Mutations in a minibinder for ubiquitin-conjugating enzyme E2 U

An arginine stands out on the target, ubiquitin-conjugating enzyme E2 U, its long, charged side chain set among the hydrophobic residues of a helix. Facing this site is a two-helix minibinder of 65 residues.

Target sequence: MYSRAYILLKREFQELKNNNYEGITAFPISEDMMQWDVDIEGLQNTIWHGAVFQLRINFTAEYNFVPPVVKFRTIPFHPNVDPHSGKPCIDFLDSPHKWNRSYTLSSILLTLQVMLSNPVLENPVNLEAAHILMKDETLYRLIILRLFHRPLPCKK

Starting binder: MSLEERYRRREENRRALEAYARLLRRLRRIYLAFLRRLREAGGGDVEAIWALFIRELLEFLAPPP

Folding the sequences together gives this model.
Amino acid sequence: MYSRAYILLKREFQELKNNNYEGITAFPISEDMMQWDVDIEGLQNTIWHGAVFQLRINFTAEYNFVPPVVKFRTIPFHPNVDPHSGKPCIDFLDSPHKWNRSYTLSSILLTLQVMLSNPVLENPVNLEAAHILMKDETLYRLIILRLFHRPLPCKK
Amino acid sequence: MSLEERYRRREENRRALEAYARLLRRLRRIYLAFLRRLREAGGGDVEAIWALFIRELLEFLAPPP
């Protein structure tokens, strides 16, 4: 039984393999193509580079008319990621009326990668992360580095 | 990339994220104490309560013994 979603996701998997996006690995873990494991490394030249976050993405047969459900399994300390569920707060994923059929799996993954280094402080879902970032950006950066990197000696 | 390299990369990341999770629990404890102090002060001593929160975060950044 081959749904529209299945056919699209097979094509999008081939697109991911063809483009080999830096820091992104994604593969289906179910025969129906509805469940995916994803690894995302933060962008180069950001404090997030070097940390790889595992995500689970769940599609339905209604894709691409509706967005998938995205959750971080390894939850970043970030204003826009729910600290309990691991759900990123991204409007086109959360609000079906803002979802667009032109969005693809690769565009979702690239958006998530960029989100890590571009926090939105309006109505954050992680208040602790947001309050620290607003008070002292340098302190927030140091906390992130402490959380997934050991402090390195300063080089001159 | 070979299966051995893929496994090694995932294992190294897993260890880093386990340490990350332990540190997240410490951060939450620090933040909850900050919120409690703000509530108990009823709007007073806000600068002192923030200074204590920042001090606890700086202690969090110190390397483990």

All structures and binding outcomes here come from computer prediction, not measurement. Each variant is made from and compared with the parent sequence, meaning the best design so far.

Variant 1. The binder's Tyr31, in helix 1, rests against target Glu128 and hydrogen-bonds to His131. How does leucine in its place fare? Result: Worse, by prediction. Leucine cannot make that hydrogen bond, which may matter, but the variant's placement on the target is uncertain.

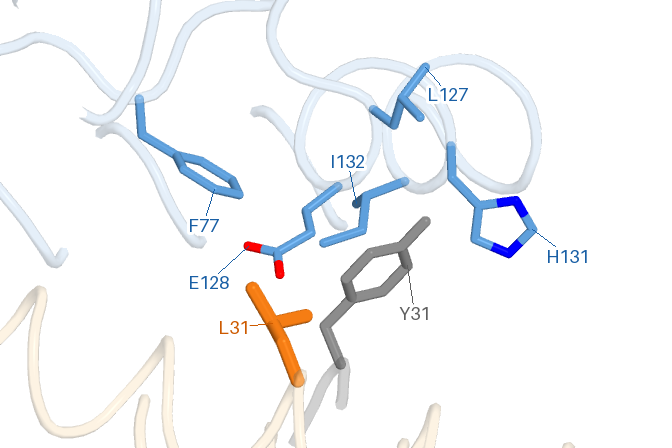
Leucine (orange) in place of Tyr31 (gray), with target residues including Glu128 and His131 in blue. Here and below, any dashes link polar atoms that lie close in one sampled model; the text counts only contacts that most of the models share.

Variant 2. Does tyrosine in place of Phe53, which touches target Ile132 from helix 2, strengthen binding? Result: Yes, predicted binding strengthens, and Tyr53 is carried forward. The ring still meets Ile132, and binder Trp50 gains contact with target His131, so the benefit may lie in neighboring packing.

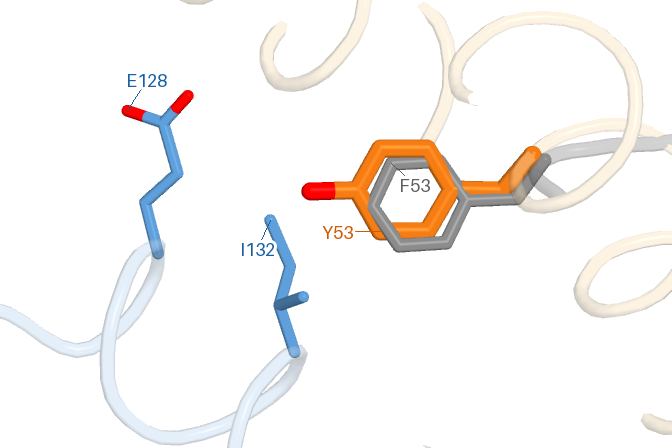
Tyrosine in place of Phe53, with target Glu128 and Ile132.

Variant 3. Leu23, in the binder's first helix, lies against target Arg146 and Leu147. Does phenylalanine in its place reduce binding? Result: Yes, modelled binding drops. The ring keeps both partners, but binder Leu57 loses target Ile143 and binder Phe60 loses Arg146, suggesting that the bulk disturbs helix 2.

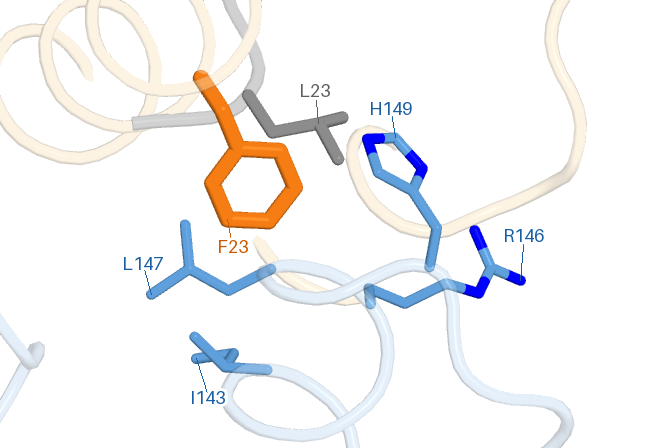
Phenylalanine in place of Leu23, with target Ile143, Arg146 and Leu147.

Variant 4. The binder's Tyr20, in helix 1, nestles among target Thr74, Leu147 and Phe148 and hydrogen-bonds to the Ile75 backbone. Would isoleucine in its place make the design bind differently? Result: Yes, far more weakly in the prediction, and with no reliable pose. Isoleucine probably lacks the reach to bridge the target's loop and helix, and it has no hydroxyl.

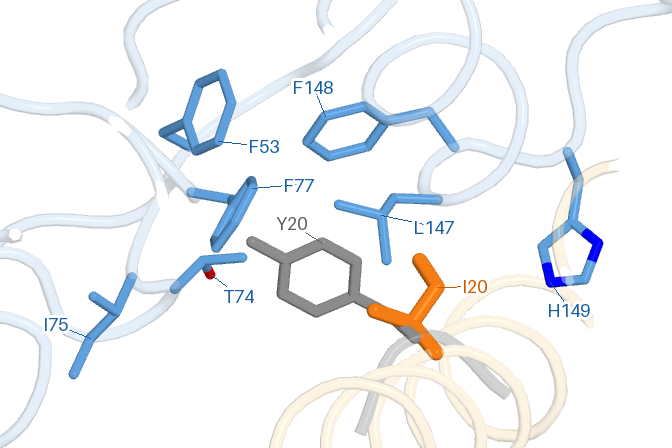
Isoleucine in place of Tyr20, laid onto the parent's pose, with target Ile75, Leu147 and Phe148.

Variant 5. Binder Tyr31 meets target Glu128 and His131, while Trp50 in helix 2 meets target His131 and Lys135. Does asparagine in place of both make the binder stickier? Result: No, it is predicted to be far less sticky. Asn31 hydrogen-bonds to Glu128, but Asn50 finds no steady partner, and binder Leu27, Tyr53 and Ile54 each lose a contact. Small amides probably cannot cover what the rings did, though neither mutation is isolated.

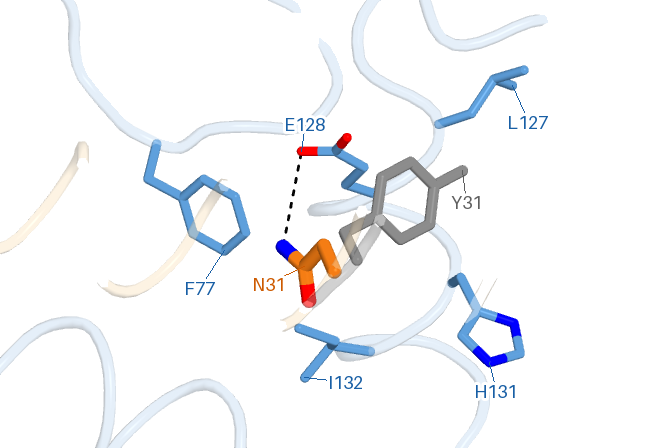
Asparagine in place of Tyr31, with target Glu128 and His131.

Variant 6. Pro63, in the binder's tail, has no steady target contact. Would threonine in its place be a gain or a loss? Result: A predicted gain, and Thr63 joins the parent sequence. It makes a backbone hydrogen bond with target Arg146, which binder Pro65 now touches too. Removing proline's ring frees a backbone NH and relaxes the chain, plausibly allowing the bond.

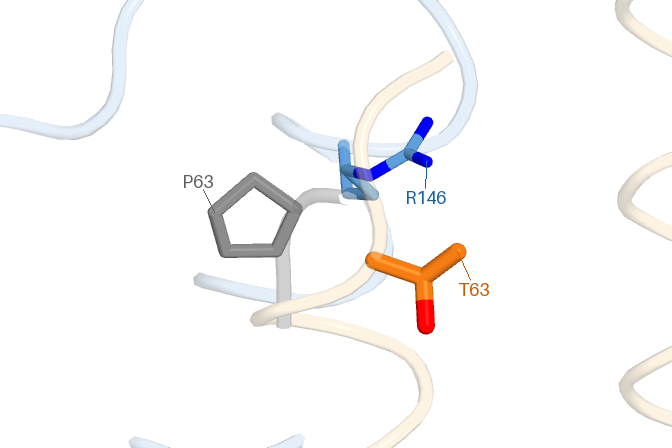
Threonine in place of Pro63, with target Arg146.

Variant 7. How does serine fare in place of Thr63, whose backbone bonds to target Arg146? Result: About equally in the model, so threonine stays. The bond survives although binder Pro65 loses its contact, suggesting that the backbone matters more here than the side chain.

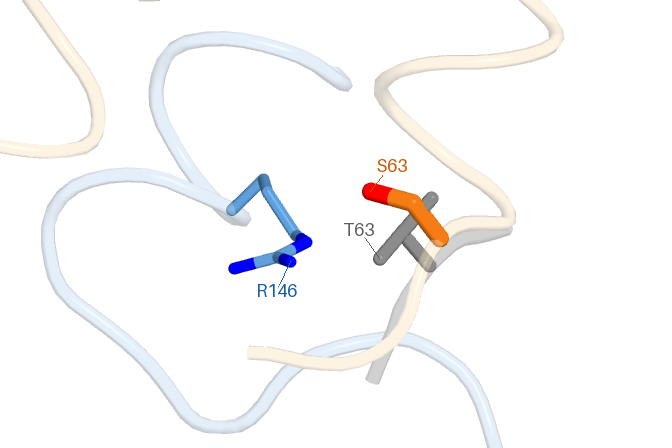
Serine in place of Thr63, with target Arg146.

Variant 8. Leu27, in binder helix 1, fits among target Phe77, Ile143 and Leu147. Does isoleucine in its place strengthen binding? Result: No, computed binding gets far weaker. Contact with Ile143 disappears. Isoleucine branches closer to the backbone, so this hydrophobic patch seems to select for shape.

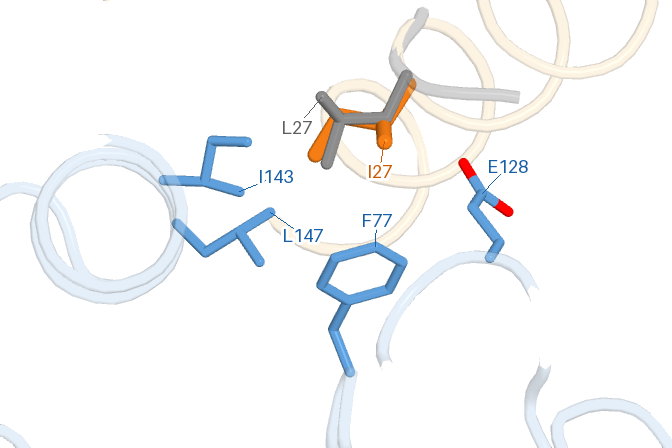
Isoleucine in place of Leu27, with target Phe77, Ile143 and Leu147.

Variant 9. Leu24 in helix 1 touches target Phe77 and Leu147, and Phe60 in helix 2 touches target Arg146. Do tyrosine in place of Leu24 and methionine in place of Phe60 reduce binding? Result: Yes, predicted binding falls greatly. Tyr24 trades Leu147 for target Pro83, and binder Tyr20 loses its hydrogen bond to the Phe77 backbone. New backbone bonds from binder Met60 and Leu61 to Arg146 do not compensate. Tyrosine may crowd the patch, but either mutation could be responsible.

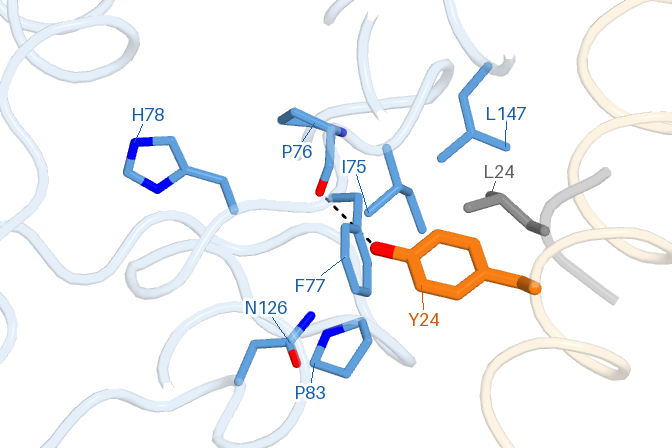
Tyrosine in place of Leu24, with target Phe77, Pro83 and Leu147.

Variant 10. With Thr63 in the parent sequence, binder Leu23 touches target Leu147. Would phenylalanine in place of Leu23 now change binding? Result: Yes, it is expected to be far weaker. The ring keeps Leu147, but binder Phe60 and Pro65 both lose target Arg146, again suggesting that bulk here displaces neighbors.

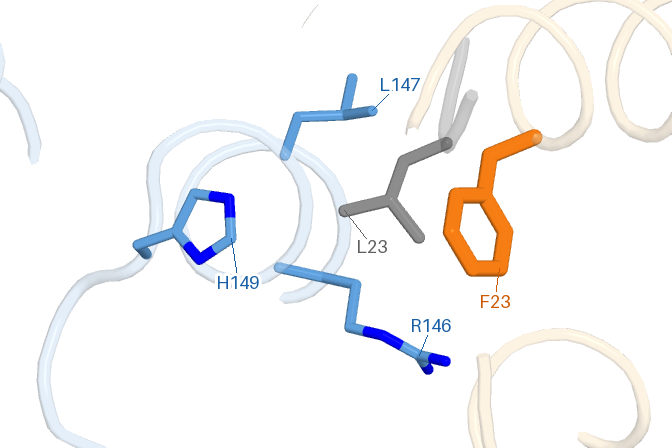
Phenylalanine in place of Leu23, with target Arg146, Leu147 and His149.

Variant 11. Does phenylalanine in place of Asn13, which only grazes target Gln54 from helix 1, make the binder stickier? Result: No, less sticky, as modelled. The ring does settle against Gln54, so the contacts leave the loss unexplained.

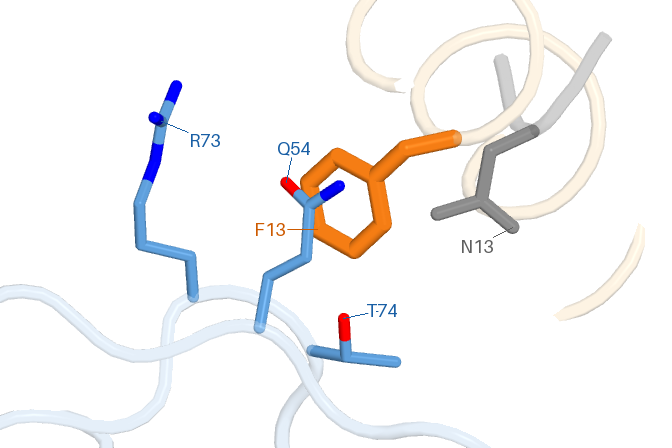
Phenylalanine in place of Asn13, with target Gln54, Arg73 and Thr74.

Variant 12. Arg6, early in helix 1, brushes target Phe27, while Leu61 in helix 2 meets target Leu142, Ile143 and Arg146. Would leucine in place of Arg6, with isoleucine in place of Leu61, be a gain or a loss? Result: A large predicted gain, and both are kept. Leu6 lies against target Thr25, Phe27 and Asp39, and binder Met1 and Leu3 join it on Phe27. Ile61 keeps only Leu142 and Ile143. The new hydrophobic cluster on the target's strands is a plausible cause, but the two mutations' effects cannot be separated.

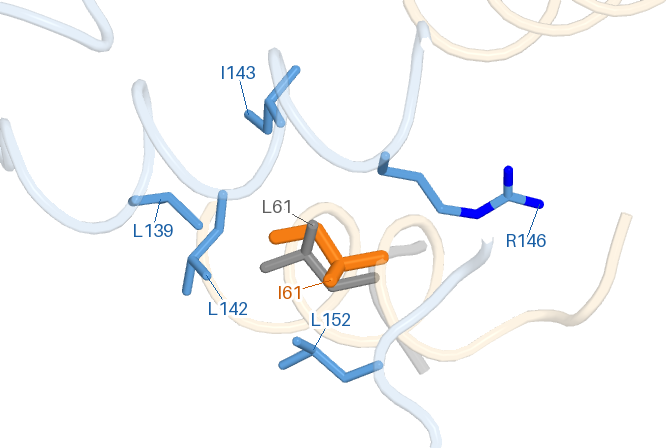
Isoleucine in place of Leu61, with target Leu142, Ile143 and Arg146.

Variant 13. How does methionine fare in place of Leu6, which contacts target Thr25, Phe27 and Asp39? Result: About equally, by prediction, so leucine stays. Methionine keeps these partners and adds target Asp37, suggesting that either nonpolar chain can cover this surface.

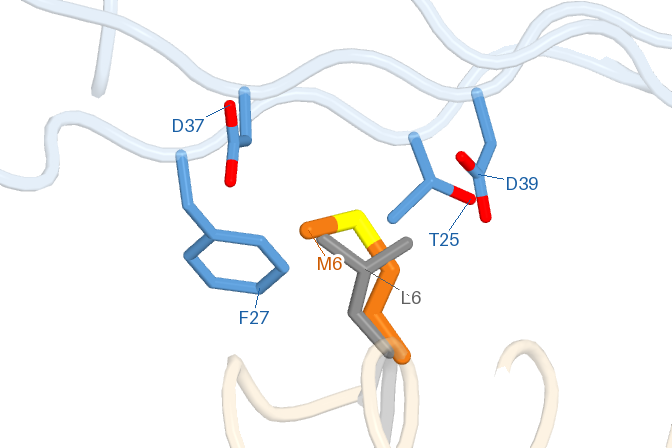
Methionine in place of Leu6, with target Thr25, Phe27, Asp37 and Asp39.

Variant 14. The binder's Arg10, in helix 1, forms salt bridges with target Asp37 and Asp39, touches Gln54 and hydrogen-bonds to the Val38 backbone, close to the like-charged Arg73. Does tyrosine in its place strengthen binding? Result: No, modelled binding gets far weaker. Tyr10 holds no steady contact, and binder Met1 and Leu3 leave target Phe27. Pairing with the two aspartates probably anchors this end of the helix.

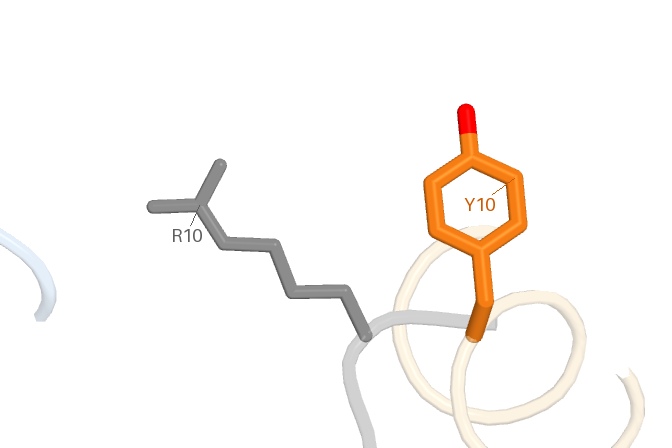
Tyrosine in place of Arg10, with the parent binder laid onto the variant's pose.

Variant 15. Does lysine in place of Ile54, which leans on target Lys135 and Leu139 from helix 2, reduce binding? Result: No, predicted binding holds, and the parent sequence stands. Lys54 keeps Leu139 and forms a salt bridge with target Asp136, perhaps offsetting the lost packing against Lys135.

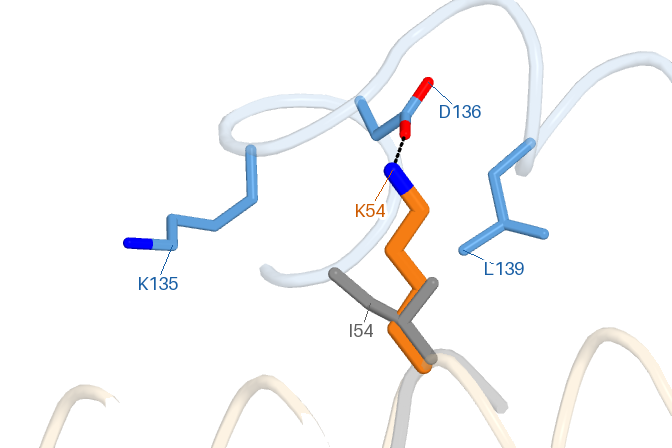
Lysine in place of Ile54, with target Lys135, Asp136 and Leu139.

Variant 16. Would aspartate in place of Phe60, whose ring lies against target Arg146, leave the design binding differently? Result: Yes, far more weakly in the model. Despite its opposite charge, Asp60 makes no lasting target contact, and binder Leu27 loses target Ile143. From this position, Arg146 seems better served by a broad packing surface than by a short acid.

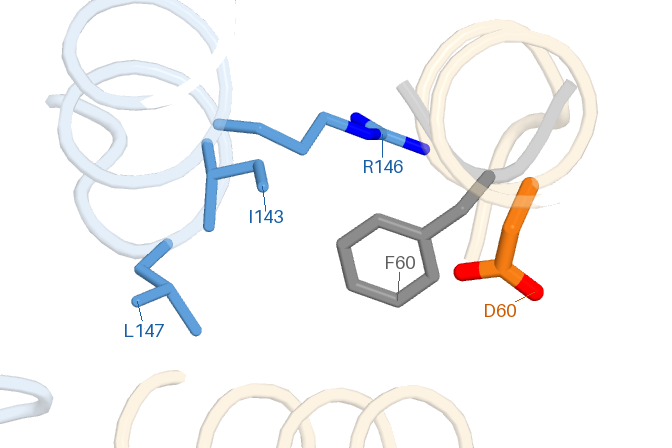
Aspartate in place of Phe60, with target Ile143, Arg146 and Leu147.

Variant 17. Binder Arg15, in helix 1, has no steady target partner, while Ile54 touches target Lys135 and Leu139. Do glutamate in place of Arg15 and lysine in place of Ile54 make the binder stickier? Result: No, it is predicted to be about equally sticky, and neither is kept. Lys54 again pairs with target Asp136, and Glu15 stays unengaged, which may be why reversing its charge matters little.

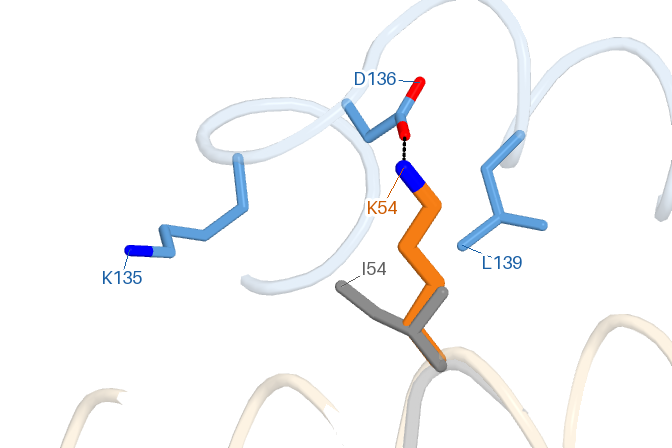
Lysine in place of Ile54, beside target Lys135, Asp136 and Leu139.

Variant 18. In binder helix 1, Phe34 has no steady target contact, while Leu23 meets target Arg146 and Leu147. Would glycine in place of Leu23, with tyrosine in place of Phe34, be a gain or a loss? Result: Neither, as computed, so the parent sequence stays. Gly23 only skims Leu147, and Tyr34 skims target His131. Binder Leu27 regains Leu147 and binder Phe60 adds a backbone bond to Arg146, possibly making up for the missing side chain.

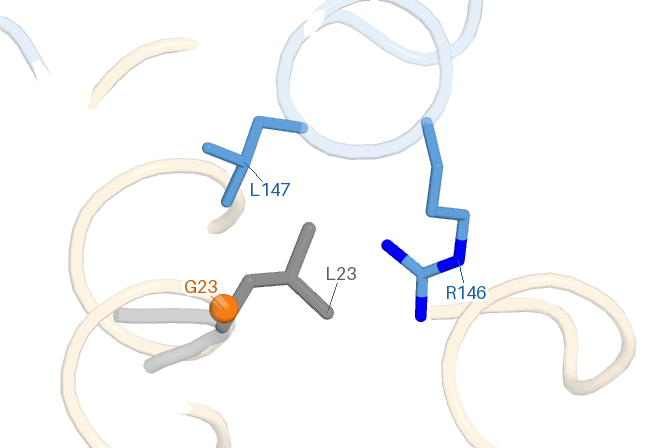
Glycine in place of Leu23, with target Arg146 and Leu147.

Variant 19. How does glutamate fare in place of Thr63, the tail residue hydrogen-bonded to target Arg146? Result: About equally in the prediction, and threonine remains. The backbone bond persists and no salt bridge appears, consistent with the side chain mattering little once proline is gone.

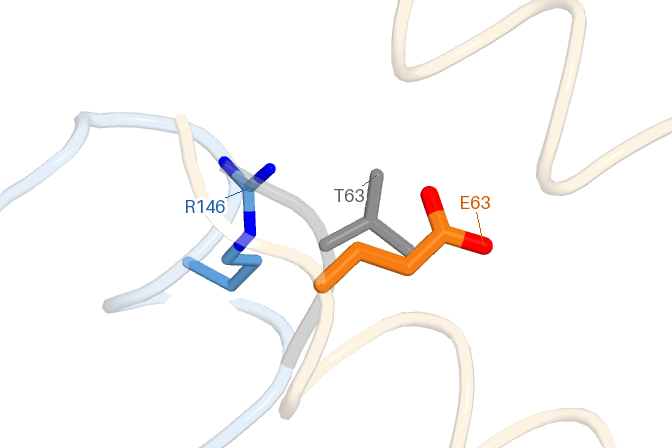
Glutamate in place of Thr63, with target Arg146.

The best design overall is variant 12, carrying Leu6, Tyr53, Ile61 and Thr63. It ranks far above the starting binder, and its interface is predicted with confidence.

Final sequence: MSLEELYRRREENRRALEAYARLLRRLRRIYLAFLRRLREAGGGDVEAIWALYIRELLEFIATPP

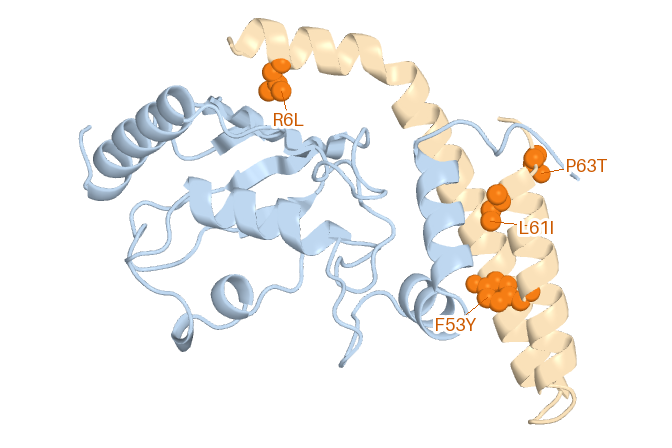
The final complex, with the target pale blue, the binder pale orange and side chains that differ from the start as orange spheres.

What does this target want from a binder? On its strands, the predictions favor binder Arg10 against target Asp37 and Asp39, with leucine or methionine at position 6 covering target Phe27. At the center, they favor binder Tyr20 for reach and hydrogen bonding, and leucines at 24 and 27 against target Phe77. Along the target's helices, they favor aromatic binder residues at 31, 50, 53 and 60, and a tail whose backbone at 63 can bond to target Arg146. The preferences at 24 and 50, like isoleucine at 61, rest on paired mutations.

Binder position 54 tolerates lysine, and 63 accepts threonine, serine or glutamate. The predictions argue against phenylalanine at 13 or 23, isoleucine at 27, proline at 63, tyrosine in place of Arg10, and trading the interface's aromatic rings for smaller side chains.